User: The target is the ferrous iron transporter FeoA-like domain-containing protein from Desulfobulbales.

Target sequence: MHCCCGTERKGTGLSSSFPLAFAGEGEKVKIVFFRGGAVMRERLLSMGICPEDEIVIVQKHDGGAVLVAREGNRVALGGGMAHKINVIRC

Starting minibinder sequence: SRRAARRLVLELQRLLYQGRPGEAFRVAERRLREFGLSERTRREAERFLRSFIKRFVMYLRLGEASEEADRAIGQHMIDFVVRIIREGQQ

Computed backbone of the complex, before any changes:
């Protein structure tokens, strides 16, 4: 899998992007960048969550976790991770 | 209406910055009744706004709040509420 690592998008061009944690169930979004340090970035990339991926929010849990679908695979993201993934609506 | 949705989202953000999430929940419930929605649509919008409130509380706790991020989050919330309302009025 080829991921765009370590490249930060400029704020102005991403003013419409928002944390994944705020996406609604059933919404399709595209990942534009990660917030947080290199450790969080490496963790997300190791889970197969990459910039430019399109995902669908399958379910949101009260504890903050978000279940997403990517290319037919489901990935569970913890609440802290969901706040560090910035997305745009597709 | 988009204006009404905008006022609602901004009011919720203000209450959350004041540390009043219980009141934010009550305001969301009250204001949604003013939109003339079917019961199904009202419950969908309420569920979405309850999730928004919980996620915004977490967002504030993370200490990474900014005016730009607040605006982007708010704009997404407004857009999503408007979409739910439009689909529910048909």
């Amino acid at each position: 899998m080829h991921c765009c690592c370590g490249t930060e998008r400029k704020g102005t061009g991403l003013s419409s992007s928002f944390p994944l944690a705020f996406a609604g169930e059933g919404e399709k979004v595209k990942i534009v960048f990660f917030r947080g340090g290199a450790v969080m970035r490496e963790r997300l990339l190791s889970m197969g969550i990459c910039p430019e991926d399109e995902i669908v929010i399958v379910q949101k849990h009260d504890g903050g976790a978000v279940l997403v679908a990517r290319e037919g695979n489901r990935v569970a993201l913890g609440g802290g991770m969901a706040h560090k993934i910035n997305v745009i609506r597709c | 209406s988009r204006r009404a949705a905008r006022r609602l989202v901004l009011e919720l953000q203000r209450l959350l910055y004041q540390g009043r999430p219980g009141e934010a929940f009550r305001v969301a419930e009250r204001r949604l009744r003013e939109f003339g929605l079917s019961e199904r649509t009202r419950r969908e919008a309420e569920r979405f706004l309850r999730s928004f409130i919980k996620r915004f509380v977490m967002y504030l706790r993370l200490g990474e709040a900014s005016e730009e991020a607040d605006r982007a989050i708010g704009q997404h919330m407004i857009d999503f509420v408007v979409r739910i309302i439009r689909e529910g009025q048909q």

Expert: All structures and binding changes here are computational predictions, not measurements.

User: In round 1, what happens with the binder substitutions Phe48 to Ile, Lys54 to Ile and Ile73 to Val?

Expert: The variant is predicted to bind far more weakly than the start. Originally, Phe48 grazes target Phe22 and Gly24, Lys54 forms a salt bridge with target Asp62, and Ile73 rests against target Pro19 and Phe22. The variant has no reliable placement, so lost charge pairing and reduced hydrophobic bulk are only possible causes.

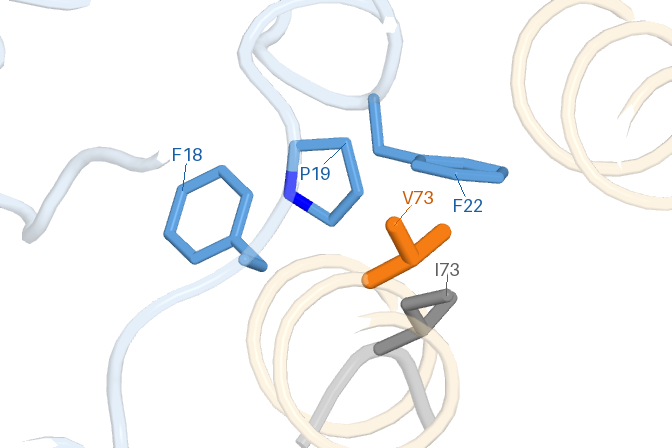
Ile73 to Val, overlaid on the earlier pose near target Phe18, Pro19 and Phe22, with the old side chain gray, the new one orange and target residues blue. Each close-up shows one of several predicted models, with close polar atoms joined by dashes; a bond that most other predictions lack is treated as absent in the text.

User: What about Met77 to Leu in round 2?

Expert: It is predicted to bind more weakly than the start. Met77, on binder helix 4, lies against target Phe22. With leucine the binding arrangement is uncertain; perhaps its branched shape fits less readily than flexible methionine.

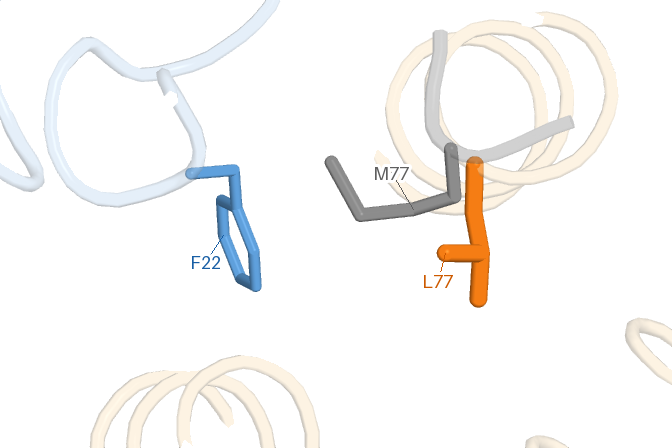
Met77 to Leu beside target Phe22.

User: And Met77 to Glu in round 3?

Expert: This version is predicted to bind far more weakly, so the start remains the running best. No dependable pose emerges, but a charge beside the target's Phe22 ring would probably be costly to shield from water.

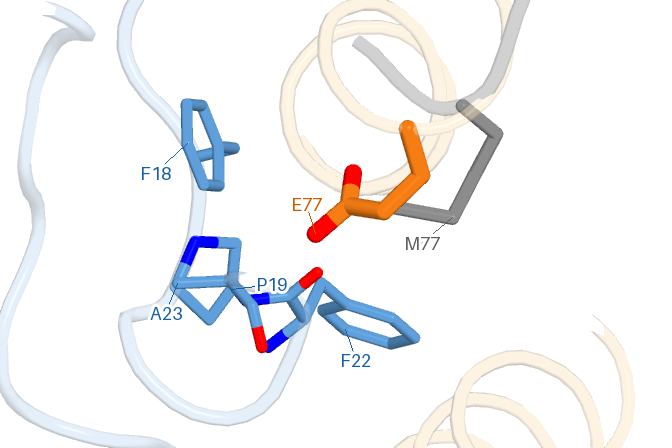
Met77 to Glu, overlaid on the earlier pose near target Phe18, Pro19, Phe22 and Ala23.

User: Round 4 changes Phe52 to Ser. How does it fare?

Expert: The design is predicted to bind far more tightly and becomes the running best. Phe52, on binder helix 3, presses against target Phe22, whereas serine only brushes it. Binder His76 gains contact with target Ala23, while binder Met77 loses its contact with target Phe22. Removing a bulky ring may relieve crowding and let the helices settle against the target.

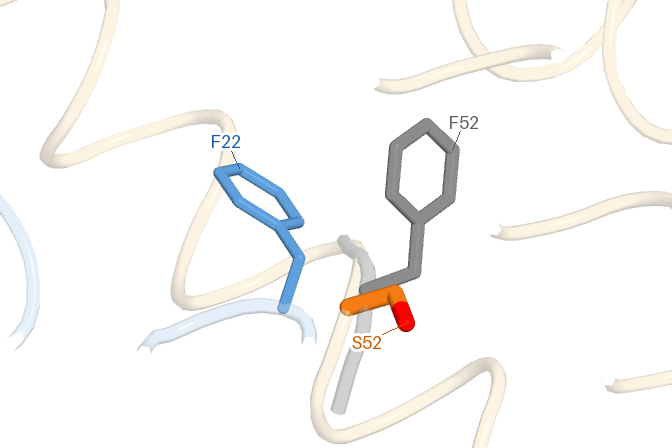
Phe52 to Ser beside target Phe22.

User: With Ser52 carried forward, what do Tyr17 to Met, Ala69 to Arg and Ala72 to Asn do in round 5?

Expert: Together they give a design predicted to bind much more weakly. Tyr17 and Ala69 have no consistent target contact beforehand, and Ala72 skims target Ser15 through Phe18. Larger side chains on binder helix 4 might crowd that stretch, but the new complex is too uncertain to tell.

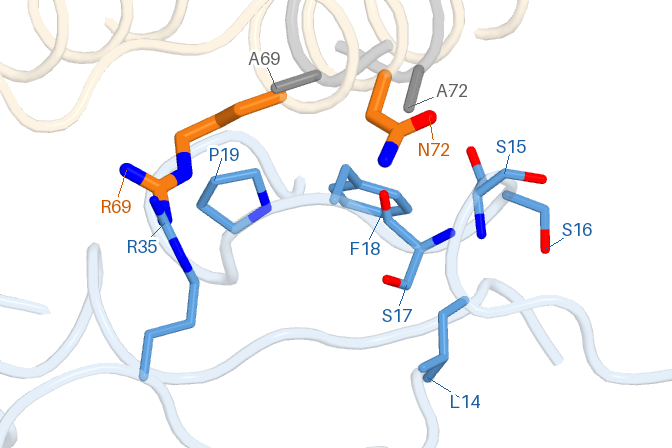
Ala72 to Asn and Ala69 to Arg, overlaid on the earlier pose near target Leu14 through Pro19 and Arg35.

User: What follows from Lys54 to Gly, Leu62 to Phe and Ile73 to Thr in round 6?

Expert: That combination is predicted to bind far more weakly. In the running best, Lys54 lightly touches target Asp62, Leu62 meets target His83, and Ile73 covers target Pro19 and Phe22. The variant cannot be placed reliably. Glycine could loosen the helix, phenylalanine could crowd, and threonine offers less hydrophobic surface, but their effects cannot be separated.

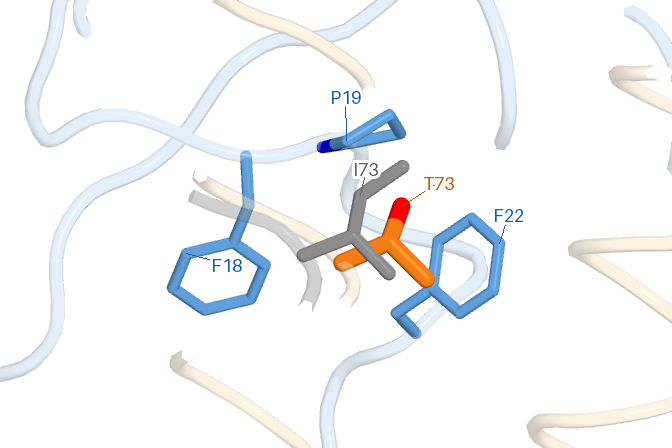
Ile73 to Thr, overlaid on the earlier pose near target Phe18, Pro19 and Phe22.

User: How about Met58 to Phe alone in round 7?

Expert: With this substitution, the binder is predicted to bind far more weakly. Met58, on helix 3, leans against target His83. Although the new geometry is unresolved, a rigid ring plausibly fails to fit where methionine can bend.

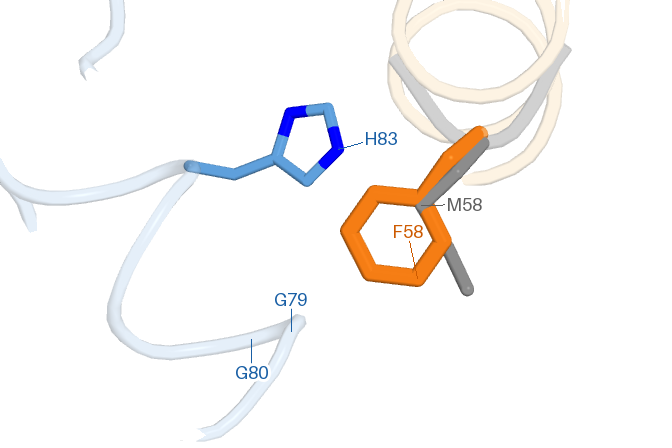
Met58 to Phe, overlaid on the earlier pose near target Gly79, Gly80 and His83.

User: Round 8 combines Arg47 to Val, Glu64 to Asp and Arg83 to Ser. What is the result?

Expert: It is predicted to bind much more weakly. Beforehand, Arg47 forms a salt bridge with target Glu25, loop residue Glu64 pairs with target Arg35 and Lys84, and Arg83 grazes target Gly26 and Glu27. Removing or shortening charged side chains may disrupt this pairing, though there is no trustworthy pose to show it.

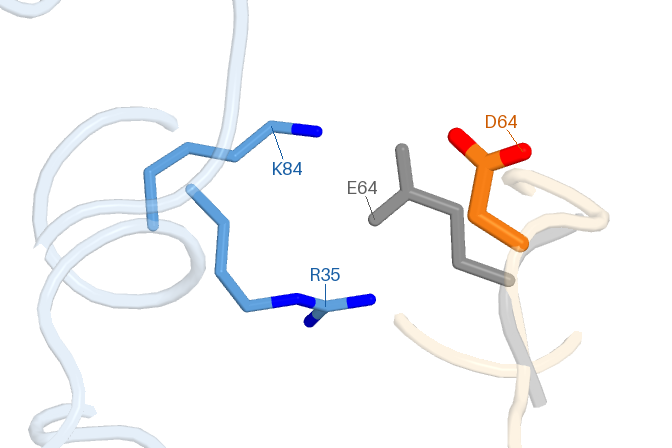
Glu64 to Asp, overlaid on the earlier pose near target Arg35 and Lys84.

User: What about Glu44 to Arg, Arg55 to Ala and Glu64 to Pro in round 9?

Expert: This design is predicted to bind more tightly, and all three substitutions join Ser52 in the running best. Ala55 keeps arginine's packing against target Ala21 and Phe22. It gives up hydrogen bonds to the backbone of target His61 and Gly64, but also removes a positive charge near target Lys60.

Arg44 just reaches target Glu25, where Glu44 has no stable contact, and Pro64 gives up the salt bridges to target Arg35 and Lys84. Reduced repulsion may outweigh those losses, although no single substitution can take the credit. Elsewhere, binder Arg83 gains a hydrogen bond to the backbone of target Gly26, and binder His76 leaves target Ala23.

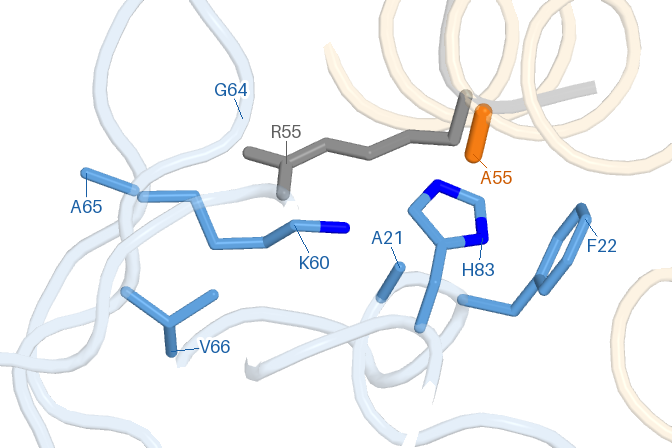
Arg55 to Ala near target Ala21, Phe22, Lys60 and Gly64.

User: In round 10, what does Arg44 to Met do?

Expert: The variant is predicted to bind more weakly than the new running best. The light contact with target Glu25 disappears, as does binder Arg83's hydrogen bond to target Gly26. This suggests that a positive charge near the target's glutamate helps even without close packing.

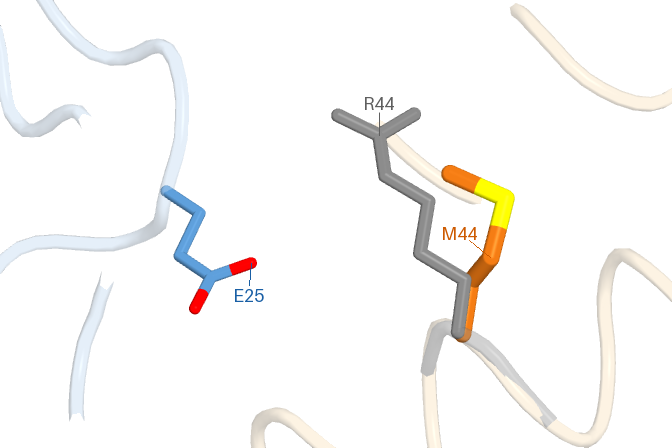
Arg44 to Met near target Glu25.

User: And Phe48 to Thr, Phe56 to Ser and Phe80 to Tyr in round 11?

Expert: The resulting binder is predicted to bind far more weakly. Each position keeps its target partners: Gly24 for Thr48, Phe22 for Ser56, and Gly24 and Glu27 for Tyr80. Thr48 even adds a hydrogen bond to the backbone of target Glu25. However, among other shifts, binder Ser51 loses its hydrogen bond to target Lys60, and binder Leu62 leaves target His83. Small polar side chains may bury too little surface to replace aromatic rings.

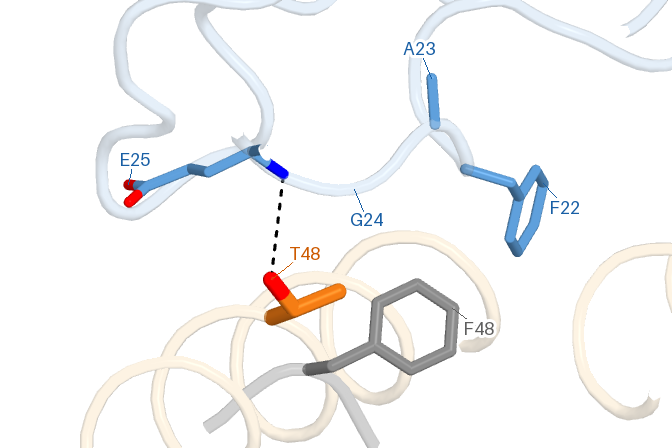
Phe48 to Thr beside target Phe22 through Glu25.

User: Round 12 brings Met58 to Gln, Pro64 to Glu and His76 to Lys. How does it compare?

Expert: It is predicted to bind more weakly. Gln58 still meets target His83, and Glu64 restores the salt bridges to target Arg35 and Lys84. Lys76 keeps the packing against target Phe18 and Phe22, but trades histidine's hydrogen bonds to target Glu27 and the Phe22 backbone for a salt bridge with Glu27. Binder Asp79 also stops packing against target Arg89. Added salt bridges apparently do not make up for what is lost.

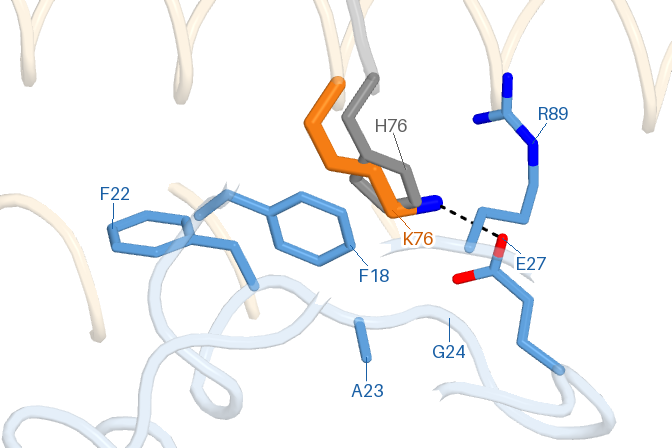
His76 to Lys near target Phe18, Phe22, Glu27 and Arg89.

User: What does Ala55 to Pro do in round 13?

Expert: The proline variant is predicted to bind more weakly. It retains contact with target Phe22, exchanges target Ala21 for Gly63, and gains a backbone hydrogen bond to target His83. Meanwhile, binder Ser51 loses its hydrogen bond to target Lys60, and binder Lys54 its salt bridge to target Asp62. Proline may distort helix 3 and displace those neighbors.

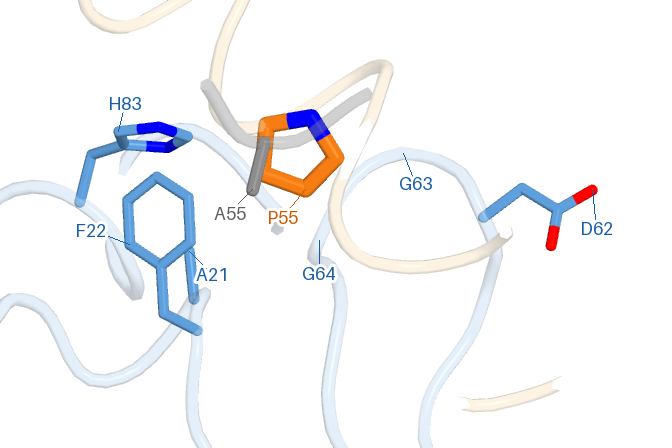
Ala55 to Pro near target Ala21, Phe22, Asp62, Gly63 and His83.

User: How do Arg47 to Leu, Ala55 to Arg and Phe80 to Gln fare in round 14?

Expert: That design is predicted to bind far more weakly. It removes the charge that pairs with target Glu25, restores arginine where alanine fits against target Ala21 and Phe22, and removes the ring lying over target Gly24 and Glu27. Its placement is uncertain, so renewed repulsion from target Lys60 is just one candidate explanation.

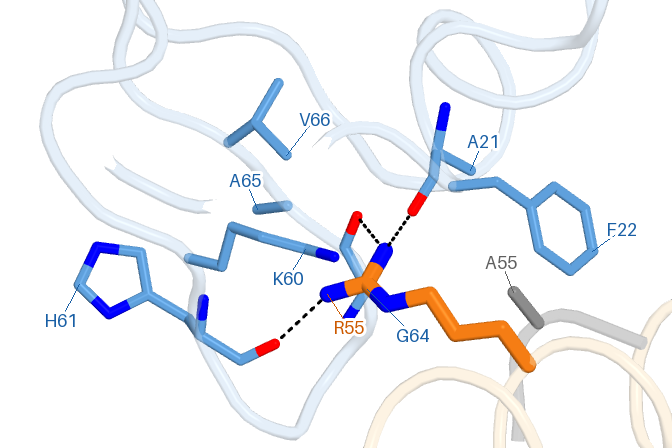
Ala55 to Arg near target Ala21, Phe22, Lys60 and His61.

User: What about Leu10 to Glu, Phe25 to Glu and Ile53 to Met in round 15?

Expert: Predicted binding is essentially unchanged, and the running best stays. These positions, on binder helices 1, 2 and 3, make no lasting target contact before or after. Binder Arg47 loses its salt bridge to target Glu25, suggesting that this pair is dispensable here.

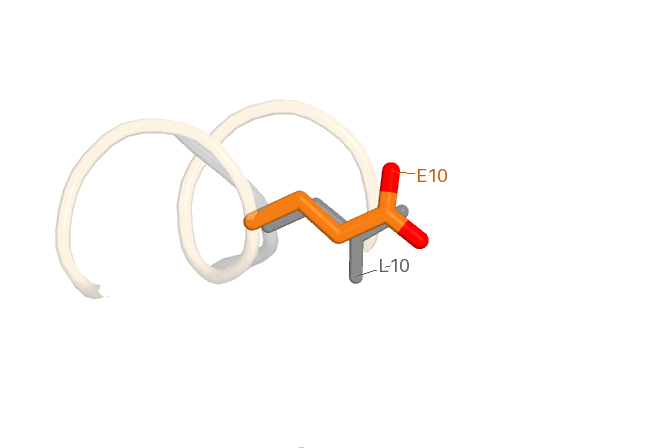
Leu10 to Glu, with no target residue close enough to be drawn.

User: Round 16 has His76 to Phe, Phe80 to Tyr and Arg83 to Lys. What happens?

Expert: The variant is predicted to bind far more weakly. Beforehand, His76 hydrogen-bonds to target Glu27 and the Phe22 backbone, Phe80 covers target Gly24 and Glu27, and Arg83 bonds to the backbone of target Gly26. Phenylalanine cannot make histidine's side-chain hydrogen bonds, which may matter, but the new contacts are undetermined and no substitution is isolated.

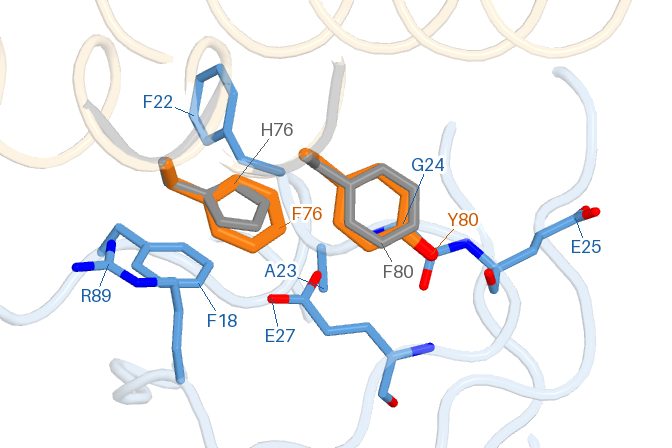
His76 to Phe and Phe80 to Tyr, overlaid on the earlier pose near target Phe18, Phe22, Gly24 and Glu27.

User: Which design is best overall?

Expert: The round 9 design, carrying Glu44 to Arg, Phe52 to Ser, Arg55 to Ala and Glu64 to Pro. It is predicted to bind far more tightly than the start, and its interface is modelled with confidence.

Final sequence: SRRAARRLVLELQRLLYQGRPGEAFRVAERRLREFGLSERTRRRAERFLRSSIKAFVMYLRLGPASEEADRAIGQHMIDFVVRIIREGQQ

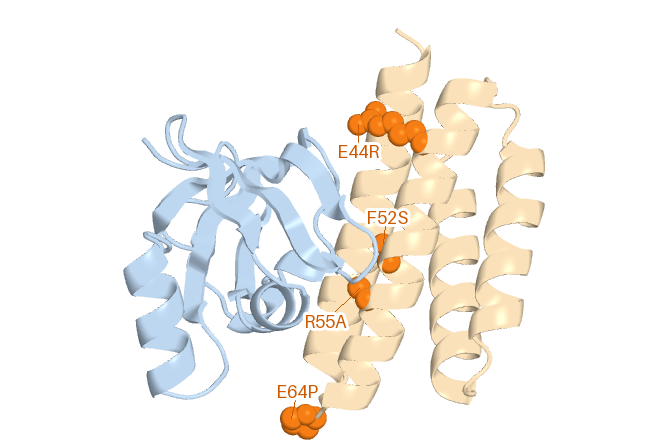
The whole final complex, with the target pale blue, the binder pale orange and side chains that differ from the start as orange spheres.

User: What does this target want from a binder?

Expert: The predictions favor an uncrowded hydrophobic surface around target Phe22, formed by binder Phe56, Tyr59 and Ile73, with small residues at 52 and 55. Binder Met58 and Leu62 supply nonaromatic packing against target His83, while binder Phe48 and Phe80 cover target Gly24.

On the polar side, they favor binder His76 bonding to target Glu27 and the Phe22 backbone, and arginine at binder position 44 near target Glu25. Binder Ser51, Lys54, Asp79 and Arg83 complete the interface, pairing with target Lys60, Asp62, Arg89 and Gly26, respectively. Many of these positions change only in groups or not at all, so their individual importance is inferred.

The predictions disfavor phenylalanine at binder positions 52 and 58, proline at 55, and leucine or especially glutamate at 77. They also caution against trading away aromatic packing or existing hydrogen bonds simply to add polar contacts.